The starting design is a nanobody that sits against helices and loops of its target, a gamma-glutamylcyclotransferase family protein from an Alphaproteobacteria bacterium.

Target: MHNIFVYGTLKRGYPNFDTGMGGTAFVGAYRTVELYPLVIGGPWLSPNLIDEPGVGHQVTGEIFTATDEAVEFLDHFEMTHIAIGYRRVERSFEALDGDTVTTAWVYVRDRENIDGAIEELTDTYPLDQRYIIPSKRPKT

Starting binder: DVQLQESGGGLVQAGGSLRLSCAASGSISDFEVVGWWRQAPGKEREFVARILNEELIHLADSVKGRFTISIDSAENTLALQMNRLKPEDTAVYYCFASDDDKYWGQGTQVTVSS

Numbering is sequential along each chain, not an antibody scheme. The binder's CDR2 and V33 meet the target helix spanning E69 to F77, while CDR3 and framework aromatics cover target D18 to G23. Structures and binding changes are all computed predictions, not laboratory measurements. Each variant mutates the incumbent, the best binder so far, and is compared with it.

## Positions 52 and 96

Q: Binder L52 rests on target F73 and H76, and F96 on target T19. What follows from L to P at position 52 and F to R at position 96?

A: The modelled interaction gets weaker, with no reliable placement of the binder. Proline may distort CDR2, or arginine may bring unwelcome charge.

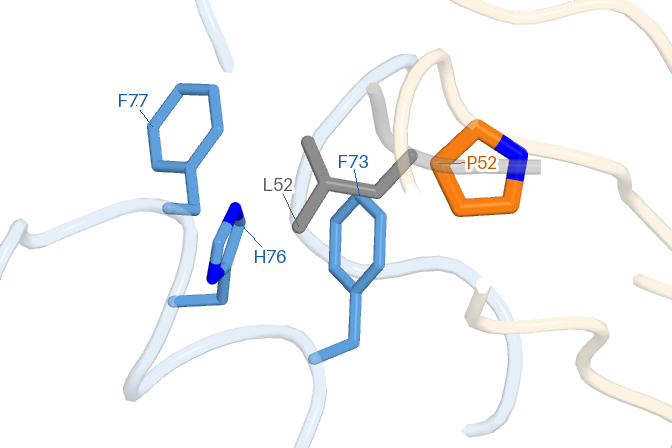
L to P at position 52 near target F73, H76 and F77, with the old side chain gray, the new orange and the target blue. These views use one predicted model apiece and draw its polar contacts as dashes; the text follows the consensus of the predictions, so the two can differ.

## Position 98

Q: Binder S98 hydrogen-bonds to target T19. What does S to A at position 98 do?

A: Predicted binding is essentially unchanged, and the incumbent stays. Alanine only grazes T19, suggesting the hydrogen bond adds little.

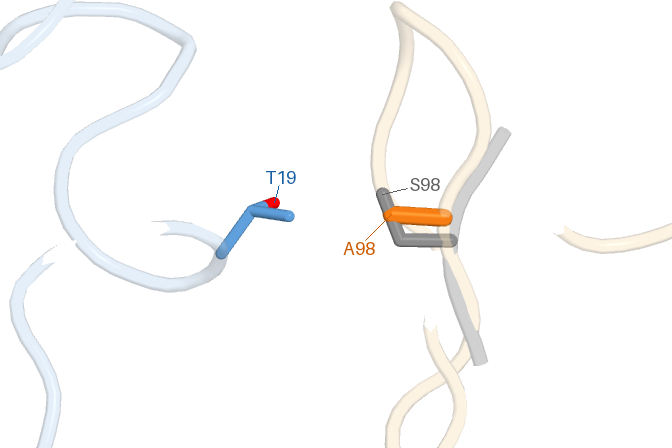
S to A at position 98 beside target T19.

## Positions 52 and 96 again

Q: At the leucine on target F73 and H76 and the ring on target T19, what about L to I at position 52 and F to G at position 96?

A: The pair is predicted to destabilize the complex greatly, leaving its arrangement uncertain. Glycine removes the ring's packing surface, a plausible cause, though isoleucine's branching may also matter.

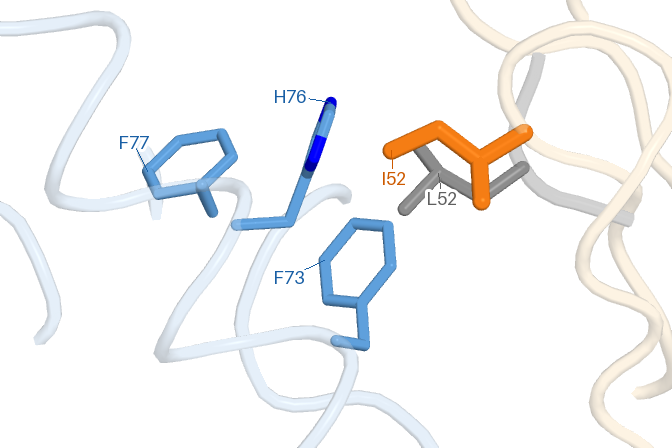
L to I at position 52 near target F73, H76 and F77.

## Positions 56 and 100

Q: Binder L56 lies against target E72, F73 and H76; D100 has no lasting contact. How do L to N at position 56 and D to R at position 100 fare?

A: Modelled binding weakens, and no dependable pose emerges. Polar asparagine may suit F73 poorly, but the charge reversal could contribute.

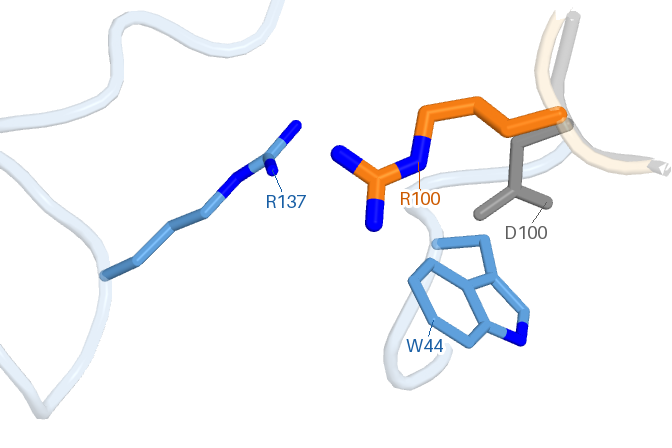
D to R at position 100, overlaid on the earlier pose, near target W44 and R137.

## Positions 50 and 102

Q: Binder R50 hydrogen-bonds to the target backbone at T19, G20 and G22 and touches F73; K102 forms a salt bridge with target D18. What comes of R to Y at position 50 and K to I at position 102?

A: The modelled interaction gets much weaker, and the docking is unresolved. Tyrosine probably cannot replace arginine's spread of hydrogen-bond donors, and isoleucine cannot form a salt bridge.

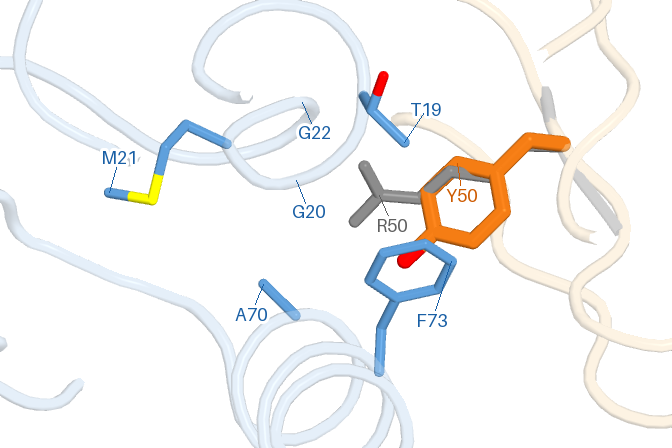
R to Y at position 50, overlaid on the earlier pose, near target T19 to G22 and F73.

## Positions 32 and 50

Q: Binder E32 touches target F77, and R50 grips the backbone around target G20. What happens with E to L at position 32 and R to W at position 50?

A: A large destabilization is predicted, without a trustworthy pose. Losing arginine's backbone bonds is again a suspect, though it is not isolated.

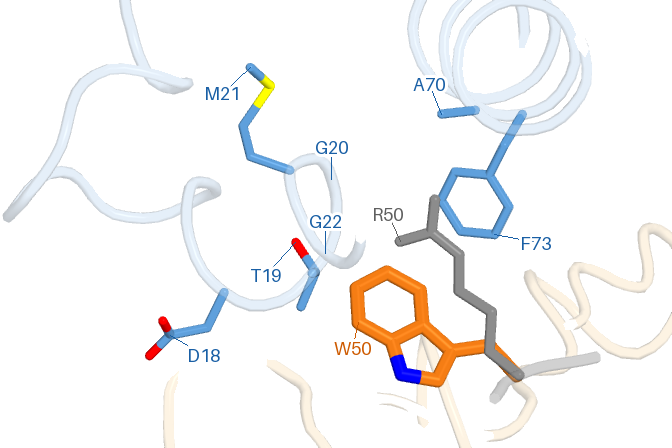
R to W at position 50 near target D18 to G22 and F73.

## Position 98 again

Q: What if S to P at position 98 replaces the serine bonded to target T19?

A: This is predicted to stabilize the complex greatly, and the variant becomes the incumbent. P98's backbone hydrogen-bonds to target S135, and binder V33 gains target F77, although K102 loses its salt bridge. Proline restricts backbone rotation, so it may hold CDR3 in a favorable shape.

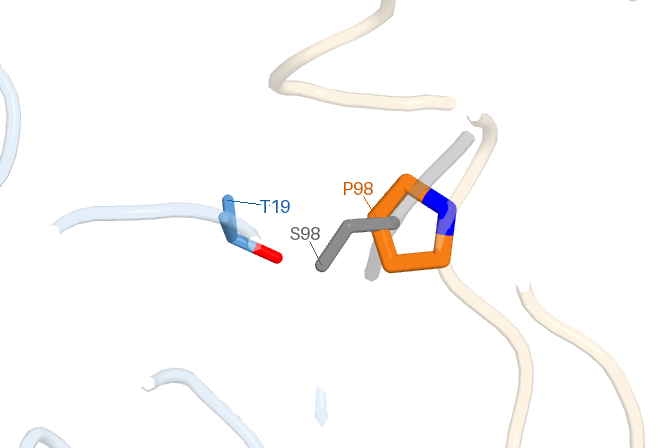
S to P at position 98 near target T19, with the old binder overlaid on the new pose.

## Positions 56 and 98

Q: Binder L56 covers target E72, F73 and H76, and P98 bonds to target S135. Where do L to F at position 56 and P to A at position 98 lead?

A: The modelled interaction weakens sharply. F56 keeps the same neighbors, while A98 trades S135 for T19. Binder D100 gains target P134 and K102's salt bridge returns. Since alanine earlier matched serine, losing proline could explain much of the drop.

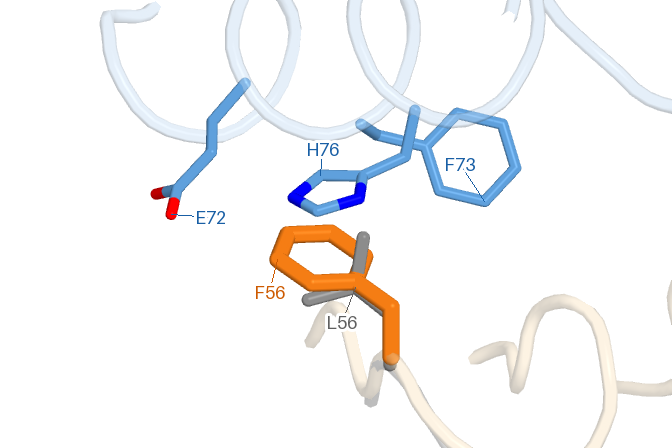
L to F at position 56 beside target E72, F73 and H76.

## Positions 52 and 99

Q: Binder L52 meets target F73 and H76, while D99 skims target S135 and K136. What is the effect of L to S at position 52 and D to V at position 99?

A: They are predicted to destabilize the complex. S52 retains only F73, V99 brushes target I133 and S135, and binder V33 loses F77. A new hydrogen bond from binder E54 to H76 apparently cannot offset the thinner packing.

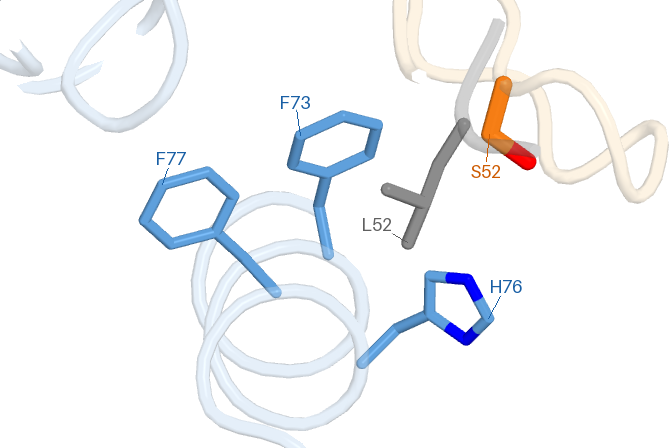
L to S at position 52 near target F73, H76 and F77.

## Positions 58 and 103

Q: Binder H58 sits on target E69 and A70, and Y103 lightly touches target P15. What do H to I at position 58 and Y to R at position 103 bring?

A: The modelled interaction gets stronger, and both mutations enter the incumbent. I58 contacts E69 and F73, R103 has no settled partner, and R50 loses its T19 bond. Nonpolar packing on F73 may help, but neither mutation is tested alone.

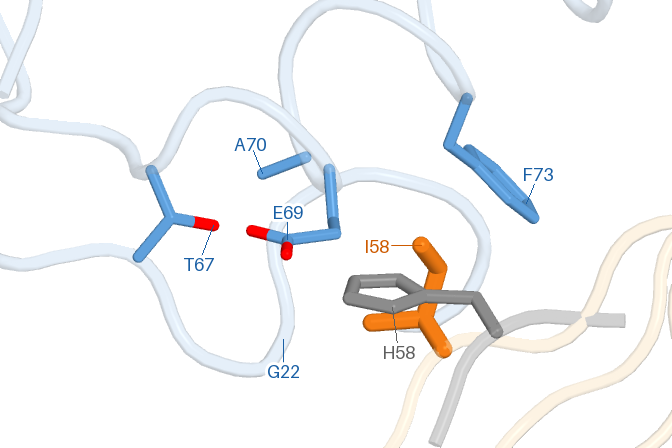
H to I at position 58 near target E69, A70 and F73.

## Positions 50 and 96

Q: Binder R50 bonds to target G20 and G22, and F96 now covers target D18 and T19. How about R to H at position 50 and F to D at position 96?

A: Predicted binding falls steeply, and the placement is doubtful. Histidine may be too short to reach the backbone, and aspartate may repel D18.

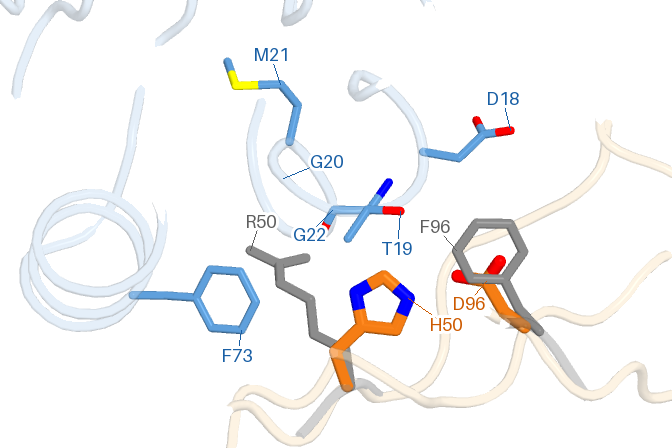
R to H at position 50 and F to D at position 96 near target D18 to G22 and F73.

## Positions 52 and 98

Q: With binder L52 on target F73 and H76 and P98 bonded to target S135, what results from L to W at position 52 and P to R at position 98?

A: The modelled complex is far less stable, its geometry unclear. Tryptophan may crowd the helix, while arginine gives up proline's rigidity.

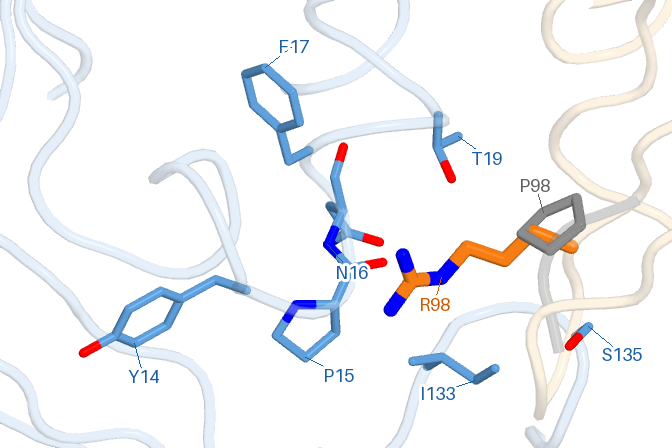
P to R at position 98, overlaid on the earlier pose, near target P15, T19 and S135.

## Position 50

Q: Binder R50 bonds to target G20 and G22 and leans on F73. What does R to I at position 50 do alone?

A: It is predicted to destabilize the complex severely, with no convincing pose. Like the three earlier replacements, isoleucine lacks arginine's long reach and multiple donors, which likely anchor this loop.

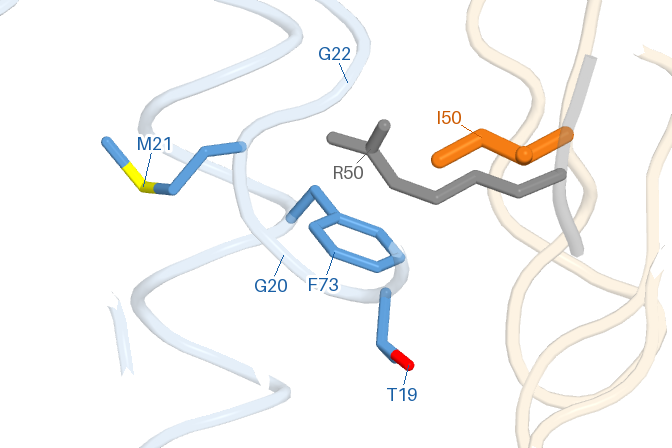
R to I at position 50 near target T19 to G22 and F73.

## Positions 33 and 52

Q: Binder V33 touches target T19, F73 and F77, and L52 touches F73 and H76. What follows V to Y at position 33 and L to Y at position 52?

A: The modelled interaction becomes far weaker, and the binder's position is uncertain. Two added rings may overfill the space around F73.

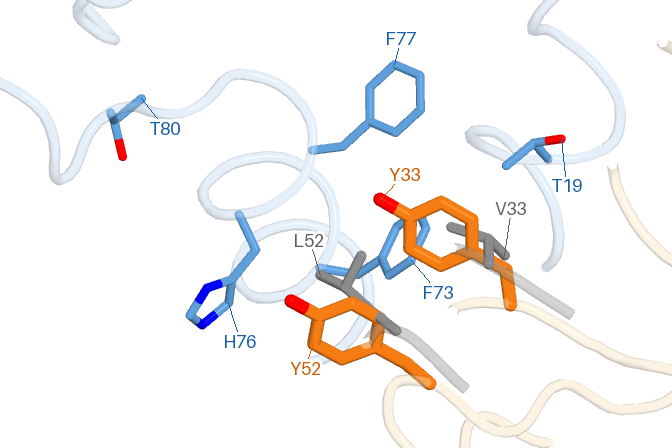
V to Y at position 33 and L to Y at position 52 near target T19, F73, H76 and F77.

## Positions 52 and 56

Q: Binder L52 and L56 share target F73 and H76, with L56 also on E72. How do L to M at position 52 and L to I at position 56 perform?

A: Together they are predicted to stabilize the complex, giving a new incumbent. M52 additionally reaches target F77, while I56 releases E72. Flexible methionine may fit between the rings, though the credit cannot be divided.

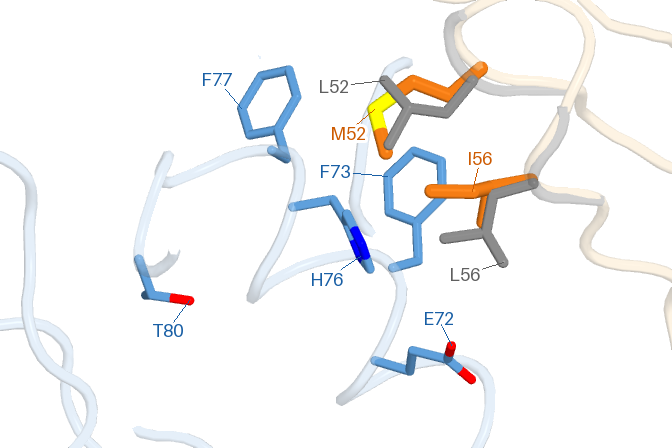
L to M at position 52 and L to I at position 56 near target E72, F73, H76 and F77.

## Position 30

Q: Binder D30 now forms a salt bridge with target K139. What does D to S at position 30 change?

A: The modelled interaction holds about level, so D30 stays. Serine makes no persistent contact; the bridge probably contributes little, as is common where water competes.

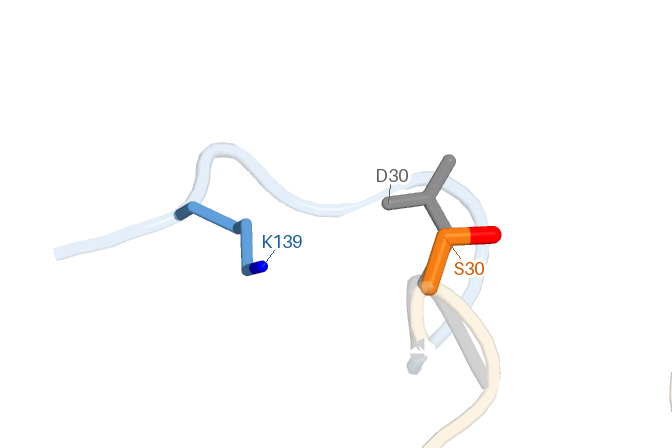
D to S at position 30 near target K139.

## Positions 56 and 58

Q: Binder I56 contacts target F73 and H76, and I58 contacts E69 and F73. What about I to F at position 56 and I to A at position 58?

A: The modelled interaction gets much weaker. F56 keeps only H76, A58 retains its neighbors, and R50 loses target G20. Binder L59 gains a backbone bond to E69, but binder D61 approaches that like charge. Poorer packing and repulsion may both contribute.

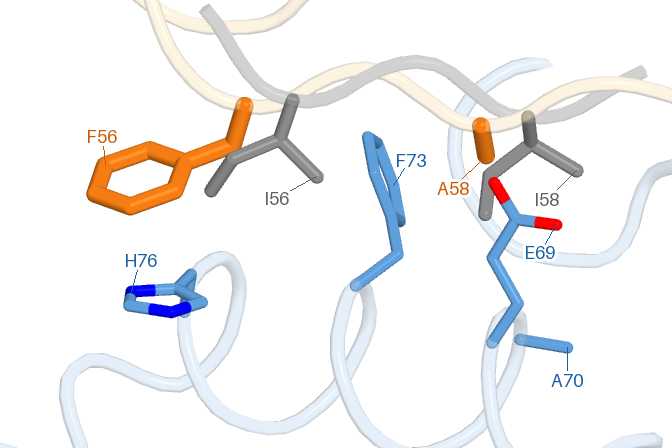
I to F at position 56 and I to A at position 58 near target E69, A70, F73 and H76.

## What the target wants

The best design carries M52, I56, I58, P98 and R103. It has a confidently modelled interface and is predicted to bind far more strongly than the start.

Final binder: DVQLQESGGGLVQAGGSLRLSCAASGSISDFEVVGWWRQAPGKEREFVARIMNEEIIILADSVKGRFTISIDSAENTLALQMNRLKPEDTAVYYCFAPDDDKRWGQGTQVTVSS

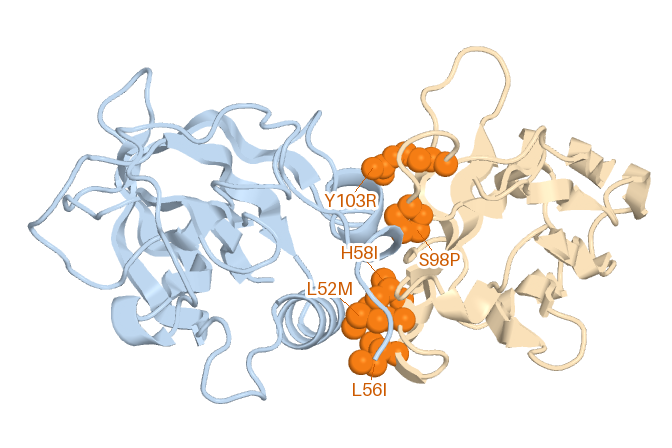
The final complex, target pale blue and binder pale orange, with side chains that differ from the start as orange spheres.

The predictions favor arginine at binder position 50, bonded to the backbone of target G20 and G22, and proline at 98, bonded to target S135. Single mutations support both. Around target F73, H76 and F77, they favor moderate nonpolar side chains: binder V33, M52, I56 and I58. Binder aromatics W37, F47, F96 and W104 cover target D18 to G23, though only F96 is varied, and never alone.

At the edges, binder D100 pairs with target K136 and R103 bonds to the backbone of target P15 in the final model, but their individual worth is unknown. D30's salt bridge appears dispensable.

The predictions argue against replacing R50 or P98. On evidence from paired mutations, they also discourage removing F96, putting rings at 33, 52 or 56, and using small polar residues at 52 or 56.